# Reading a helical binding site, mutant by mutant

The surface this binder covers is mostly helical, with a short loop at one edge and a mix of nonpolar, polar and charged side chains. It belongs to a DUF2203 domain-containing protein from a Candidatus Woesearchaeota archaeon, and the sequence shown may be just one domain. The binder is a 66-residue miniprotein that meets it mainly through helices 1 and 3.

Target: MRDFIEAEEAKSYFTIDKAETLLPKIEKIVRRLRQLSNALDLLEGVEIEVEEENYAHLRHVTKLNREFHKFSYEFYRKLDELESMGCLLKDLELGLVDFYYKFENRDIFLCWKLGEKSIRHWHEIYAGFESRNPIINLARK

Starting binder: SEEELQEAEFQEALAGVIDAYMDWMETGELTDDEWDAIEGLERVYPVIGRALRKTVERFAAERAAQ

Structure prediction before any mutation:
Amino acid sequence: MRDFIEAEEAKSYFTIDKAETLLPKIEKIVRRLRQLSNALDLLEGVEIEVEEENYAHLRHVTKLNREFHKFSYEFYRKLDELESMGCLLKDLELGLVDFYYKFENRDIFLCWKLGEKSIRHWHEIYAGFESRNPIINLARK
Amino acid sequence: SEEELQEAEFQEALAGVIDAYMDWMETGELTDDEWDAIEGLERVYPVIGRALRKTVERFAAERAAQ
């Protein structure tokens, strides 16, 4: 129990170069997570209307539930993969990923949005995407 | 076995529908081939295929209304 609490508080810090080296893999994972989320939304939205709940109806529902669980399993595997790299997925729809970065003995987030070619922004831990700043402000320090 | 072949045919047809839907979410348009995939599942497994087609149609209508 204590080890899980300690691991949850453990942070993996990035340099900008390390984060940029990982971006191709991160982007692939995030794009796949978005695809899987869409598949899960579709399967969850399916309604099979029957007048009687019989064995045939049960088979239809069971087939759909099996497929839902297969996509759900892959989704959580991919999410675990991203988290094991030290990346924090902040918003799946926008494809927002934060990276812990140590600056002058304090923590900030490097901030990346799906489609951006490099790490160009940061924000305070308590702030978010809308408040992010250009990284050049860090380099002048 | 025949059951294994029918299950494989269902799995292939369903995969086609899911792929078409994922592509639609990225592109905003369903191609004729993608509509054919959706209708193909309905031929292979009418109950599930019809329900899935109705769901895709509902989601498309909801997206267009936004």
């Amino acid at each position: 129990m204590r080890d899980f609490i300690e691991a949850e508080e453990a942070k993996s810090y990035f340099t900008i170069d390390k984060a940029e080296t990982l971006l191709p893999k991160i982007e692939k994972i995030v794009r796949r997570l978005r695809q899987l989320s869409n598949a899960l939304d579709l399967l969850e939205g399916v309604e099979i209307e029957v007048e009687e709940e019989n064995y045939a109806h049960l088979r239809h529902v069971t087939k759909l539930n099996r497929e839902f669980h297969k996509f759900s399993y892959e989704f959580y595997r991919k999410l675990d993969e991203l988290e094991s790299m030290g990346c924090l997925l902040k918003d799946l729809e926008l494809g927002l990923v934060d990276f812990y970065y140590k600056f002058e003995n304090r923590d900030i987030f490097l901030c990346w949005k799906l489609g951006e070619k490099s790490i160009r922004h940061w924000h305070e831990i308590y702030a978010g995407f809308e408040s992010r700043n250009p990284i050049i402000n860090l380099a002048r320090k | 076995s025949e059951e294994e072949l029918q299950e494989a045919e269902f799995q292939e047809a369903l995969a086609g529908v899911i792929d078409a839907y994922m592509d639609w979410m990225e592109t905003g348009e369903l191609t004729d081939d993608e509509w054919d995939a959706i209708e193909g599942l309905e031929r292979v497994y009418p109950v599930i295929g019809r329900a899935l087609r109705k769901t895709v149609e509902r989601f498309a209508a909801e997206r267009a209304a936004q």

Every structure and binding effect here is computed, not measured. All mutations are in the binder, and each mutant is compared with the template, the best design so far.

## 1. Q11N and F59Y

In helix 1, Gln11 hydrogen-bonds to target Glu67 and Lys70. In helix 3, Phe59 rests on target Leu42. If we make both mutations, do we lose affinity?

Result: Yes, predicted affinity falls sharply, so the template stays. Tyr59 bonds to the backbone of target Asp41, but Asn11 finds no lasting partner, perhaps being too short. Binder Tyr45 also loses its contacts.

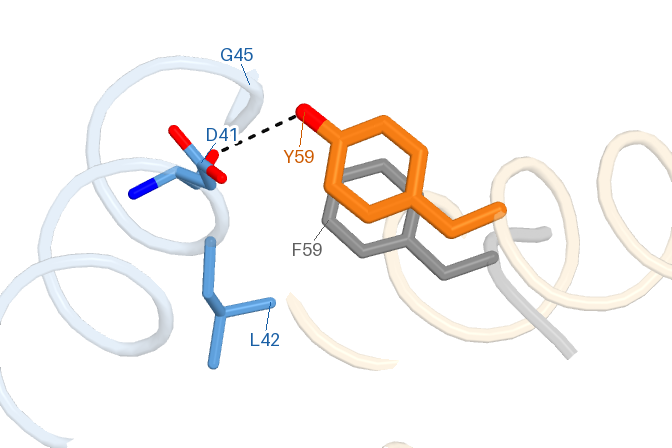
F59Y beside target Asp41, Leu42 and Gly45, with the old side chain gray, the new one orange and target residues blue. These views use one predicted model apiece and draw its polar contacts as dashes; the text goes by what most predictions agree on, which may be fewer bonds.

## 2. E7Y and F10M

In helix 1, Glu7 forms salt bridges with target Lys63 and Arg66, and Phe10 leans on that lysine. Is there any binding benefit from this pair?

Result: None. It is a large predicted liability and is dropped. Tyr7 lies against target Arg66 and Met10 against Lys63, while binder Tyr45 again disengages. Losing the acid beside these basic residues probably contributes.

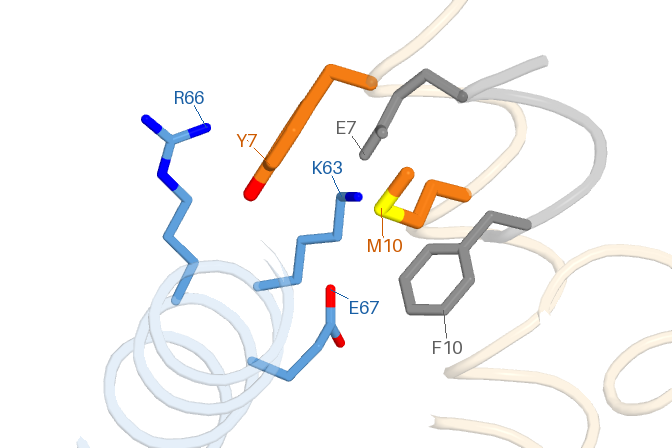
E7Y and F10M with target Lys63, Arg66 and Glu67.

## 3. F10N and I18L

Phe10 touches target Lys63, while Ile18, further along helix 1, meets target Ala39 and Phe71. Can I order this mutant without worrying about binding?

Result: No, binding likely drops, and the template stands. Leu18 shifts toward target Leu43 and Glu67 while keeping Phe71. Asn10 makes no stable contact, suggesting it is too small to cover the lysine's hydrocarbon stem.

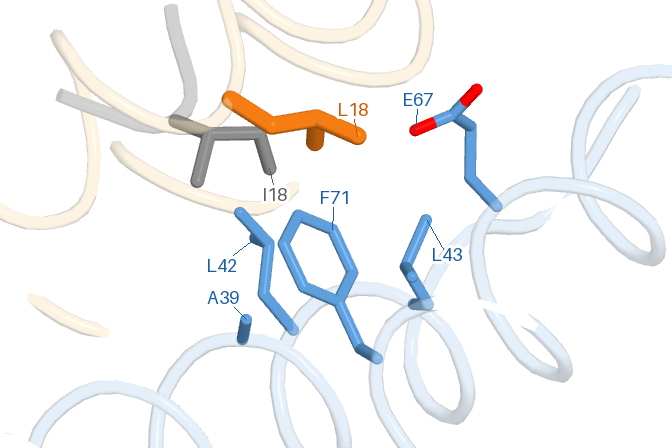
I18L with target Ala39, Leu42, Leu43, Glu67 and Phe71.

## 4. Q6N and L14F

Both sit in helix 1, where Gln6 has no regular partner and Leu14 lies against target Glu67. Do these mutations cost affinity?

Result: No, we gain it in the model, and this becomes the template. Phe14 keeps target Glu67 and reaches Leu43 and Leu64, while Asn6 stays uninvolved. The ring plausibly fills nonpolar space better, though it is not tested alone.

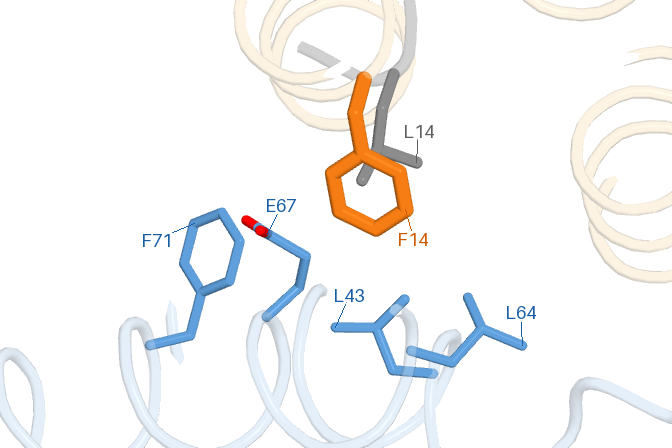
L14F with target Leu43, Leu64, Glu67 and Phe71.

## 5. Y45D, L52F and F59I

Tyr45, in a binder loop, touches target Lys63. In helix 3, Leu52 meets target Leu42 and Val46, and Phe59 meets target Asp41 and Leu42. Does binding benefit?

Result: Yes, there is a predicted benefit, and all three carry forward. Asp45 hydrogen-bonds to target His60 and pairs with Lys63. Phe52 adds target Leu43 and Leu64, while Ile59 only grazes Leu42. Charge matching and fuller nonpolar burial may both help.

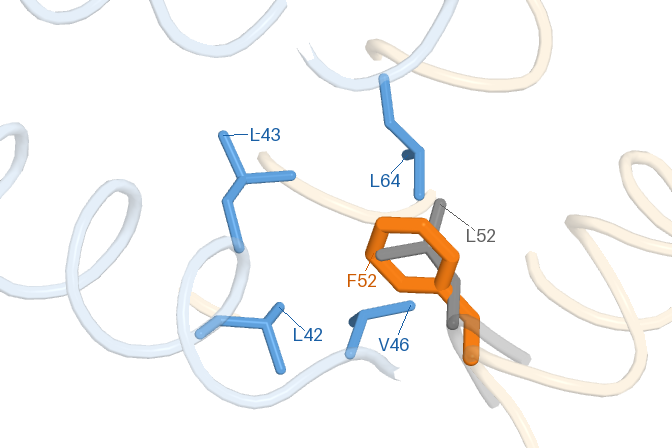
L52F with target Leu42, Leu43, Val46 and Leu64.

## 6. Y21I and D45Y

Tyr21 in helix 1 covers target Asn38 and Leu42, and Asp45 holds target His60 and Lys63. Is this mutant safe to order?

Result: No, binding is expected to drop steeply, so we keep the template. Ile21 retains only target Leu42, and the restored Tyr45 has no consistent contact. The lost ring and the lost charge are both plausible causes.

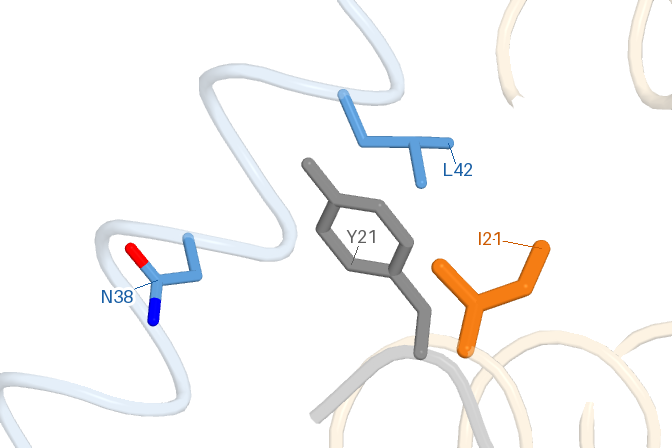
Y21I with target Asn38 and Leu42.

## 7. E7R, Y21W and E26Q

Along helix 1, Glu7 pairs with target Arg66 near the like-charged Glu67, Tyr21 covers target Asn38 and Leu42, and Glu26 bonds to target Gln35. If we change all three, do we lose affinity?

Result: Yes, computed affinity falls a long way, and none is kept. Trp21 preserves the packing and bonds to the backbone of target Asn38, but Arg7 and Gln26 lose their partners. Arginine is probably unwelcome beside the target's basic residues.

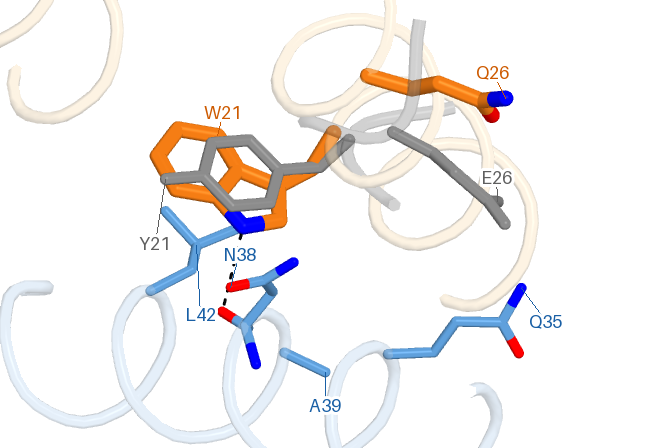
Y21W and E26Q with target Gln35, Asn38, Ala39 and Leu42.

## 8. V47Q, V56R and R58K

In helix 3, Val47 rests on target His60, while Val56 and Arg58 brush target Leu42 and Gly45, respectively. Is there any binding benefit here?

Result: None. The model marks a liability, and the template stays. Gln47 moves to target Glu49 and His57, while Arg56 and Lys58 have no firm contacts. Binder Glu7 trades target Arg66 for Arg59, suggesting a shift into a poorer fit.

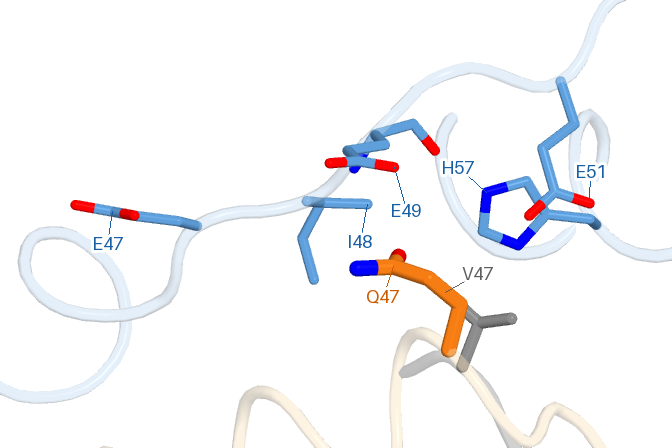
V47Q with target Glu47, Ile48, Glu49, Glu51 and His57, the old binder overlaid on the new pose.

## 9. E7F and Y21K

Glu7 pairs with target Arg66, and Tyr21 spans target Asn38 and Leu42. Can I order these without risking binding?

Result: No, binding likely drops a great deal, and both are discarded. Phe7 lies on target Lys63, and Lys21 engages nothing reliably. Giving up a salt bridge and a ring contact together may explain it.

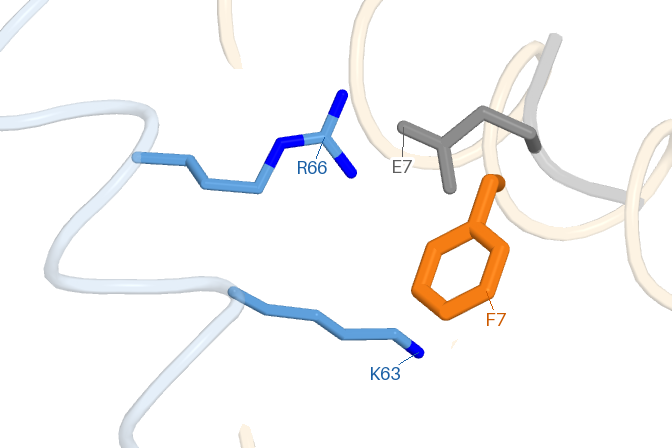
E7F with target Lys63 and Arg66.

## 10. Y21H and M22Q

Tyr21 lies over target Asn38 and Leu42, and neighboring Met22 touches target Gln35 and Ala39. If we replace them, does affinity suffer?

Result: No, predicted affinity is about level, and the template is unchanged. His21 keeps only target Leu42, while Gln22 hydrogen-bonds to target Asn38 and the Gln35 backbone. The new bonds may offset the smaller ring.

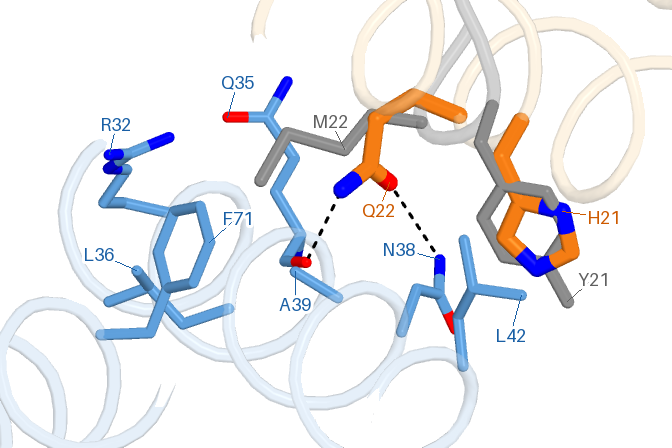
M22Q and Y21H with target residues including Gln35, Asn38, Ala39 and Leu42.

## 11. E7D and Q11E

Glu7 pairs with target Arg66, while Gln11 now only skims target Arg66, Glu67 and Lys70. Does this pair help binding?

Result: No benefit and no harm are predicted, so the template remains. Asp7 hardly reaches target Arg66, but Glu11 bridges to Arg66 and Lys70, despite nearby Glu67. The charge pairing seems simply to move one helical turn.

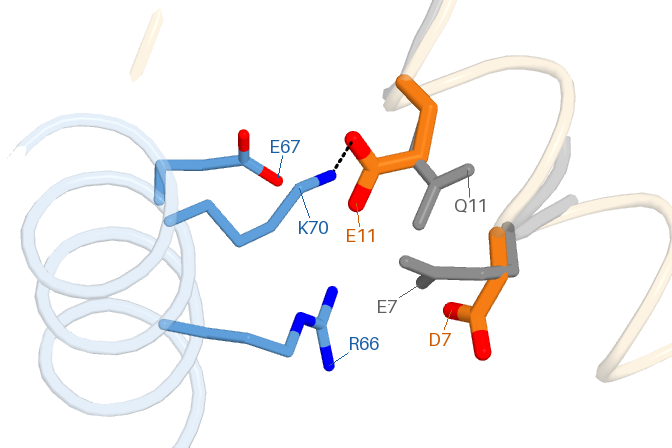
Q11E and E7D with target Arg66, Glu67 and Lys70.

## 12. E7W and E26Q

Glu7 has its salt bridge to target Arg66, and Glu26 its hydrogen bond to target Gln35. Can I order this one without losing binding?

Result: No, binding is expected to weaken, and it is set aside. Trp7 lies across target Lys63 and Arg66, while Gln26 scarcely meets Gln35. Added packing apparently does not repay the lost polar interactions.

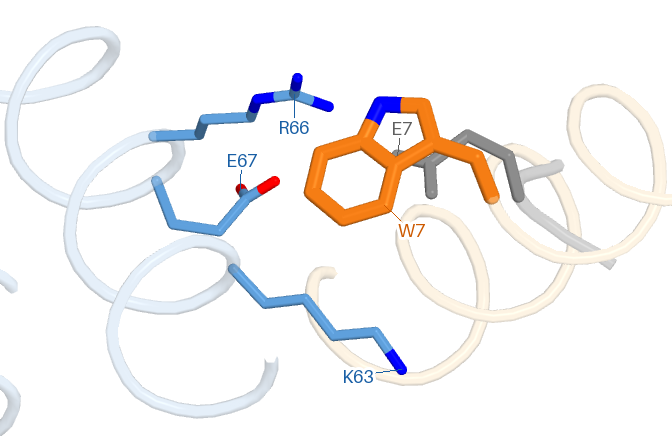
E7W with target Lys63, Arg66 and Glu67.

## 13. F10W and M22N

Phe10 sits against target Lys63 and Glu67, and Met22 against target Gln35 and Ala39. If we mutate both, do we lose affinity?

Result: No, predicted affinity rises, making this the template. Trp10 covers the same partners with a broader ring. Asn22 hydrogen-bonds to target Asn38 and the Gln35 backbone, and binder Arg58 bonds to the backbone of target Gly45. Either mutation could account for the gain.

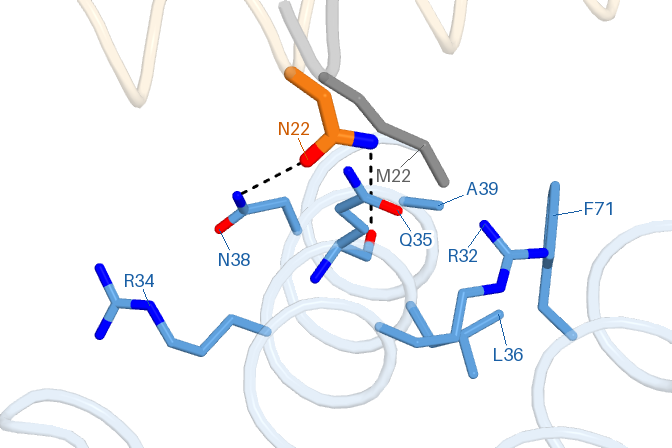
M22N with target residues including Gln35, Asn38, Ala39 and Phe71.

## 14. I18D, I48W and T55W

Ile18 meets target Ala39 and Phe71. In helix 3, binder Ile48 meets target His60, Lys63 and Leu64, and Thr55 meets target Gly45 and Val46. Is there any binding benefit?

Result: None. The predicted loss is large, and the template holds. The mutant cannot be placed reliably on the target, so its contacts are unknown. A buried charge or crowding by the tryptophans could be responsible.

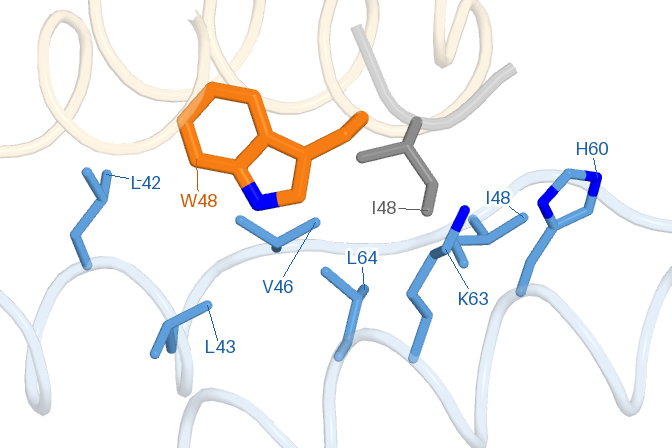
I48W overlaid on the earlier design's pose, with target residues including Val46, His60, Lys63 and Leu64.

## 15. E7Y and N22L

Glu7 pairs with target Arg66, and Asn22 bonds to target Gln35 and Asn38. Can I order this mutant with binding intact?

Result: No, binding likely drops, so neither is adopted. Tyr7 hydrogen-bonds to target Arg66 but lacks a charge. Leu22 touches target Gln35, Asn38 and Ala39, but its side chain cannot hydrogen-bond. Both may suit these polar surroundings less well.

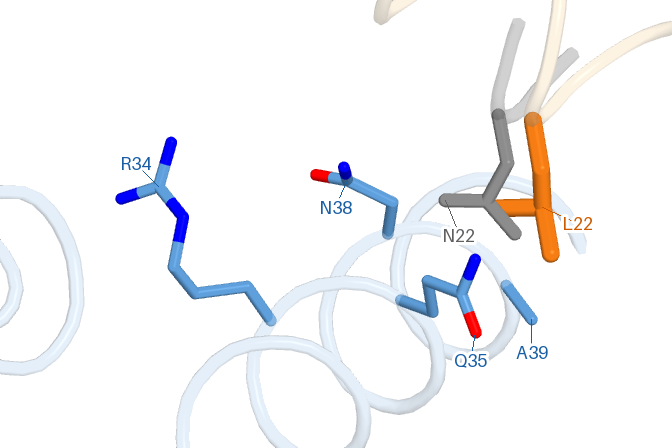
N22L with target Arg34, Gln35, Asn38 and Ala39.

## 16. W10Q and T55W

Trp10 covers target Lys63 and Glu67, and Thr55 sits against target Gly45 and Val46. Do these mutations cost affinity?

Result: Yes, modeled affinity falls heavily, and the template stays. Gln10 exchanges ring packing for a hydrogen bond to target Lys63. Trp55 adds target Leu42, but binder Arg58 loses its bond to target Gly45, possibly because the bulk intrudes.

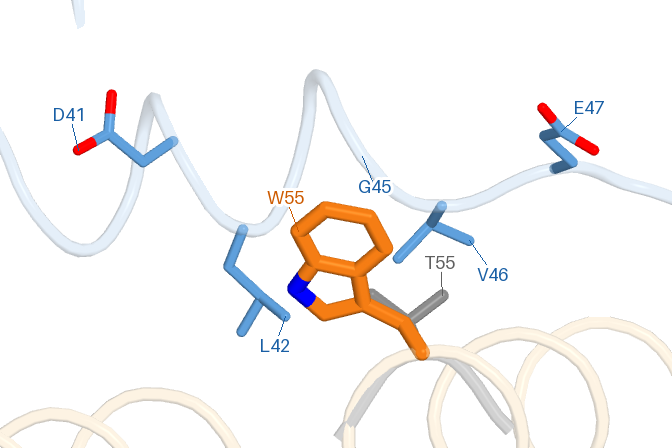
T55W with target Asp41, Leu42, Gly45, Val46 and Glu47.

## 17. D45T and F52Y

Asp45 now only grazes target His60 and Lys63, while Phe52 nestles among target Leu42, Leu43, Val46 and Leu64. Does binding benefit?

Result: No, this is a large predicted liability and is not kept. Thr45 just brushes target His60, and Tyr52 loses target Leu43 and Leu64. A hydroxyl probably fits that nonpolar hollow poorly, though removing the acid may also matter.

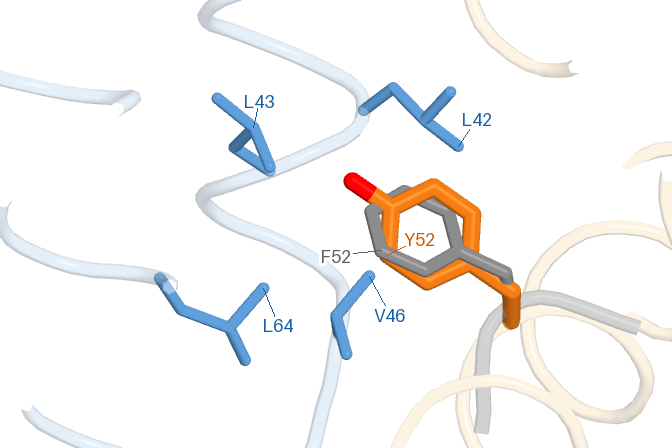
F52Y with target Leu42, Leu43, Val46 and Leu64.

## The best design

Mutant 13 is the overall best, carrying Q6N, F10W, L14F, M22N, Y45D, L52F and F59I. It is predicted to bind far better than the starting design, with a confidently modeled interface.

Final binder: SEEELNEAEWQEAFAGVIDAYNDWMETGELTDDEWDAIEGLERVDPVIGRAFRKTVERIAAERAAQ

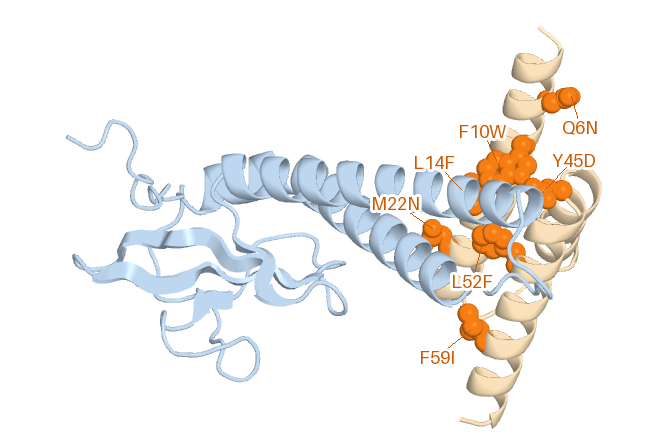
The final complex, with the target pale blue, the binder pale orange and side chains that differ from the start as orange spheres.

## What this target wants

Mutations always came in groups, so these preferences are inferences. The predictions favor a nonpolar center, with binder Phe14 and Phe52 sharing target Leu43, binder Ile18 against target Ala39 and Phe71, and binder Ile48 against target His60, Lys63 and Leu64.

Around that center, they favor a large aromatic at binder position 10 over target Lys63 and Glu67, Tyr21 over target Leu42, and an amide at position 22 for target Gln35 and Asn38. They also favor an acid that reaches target Arg66, from binder position 7 or 11, and Asp45 near target His60 and Lys63.

On the binder, the predictions argue against aromatics or arginine at 7, smaller polar residues at 10, isoleucine or lysine at 21, tyrosine at 52 and tryptophan at 55.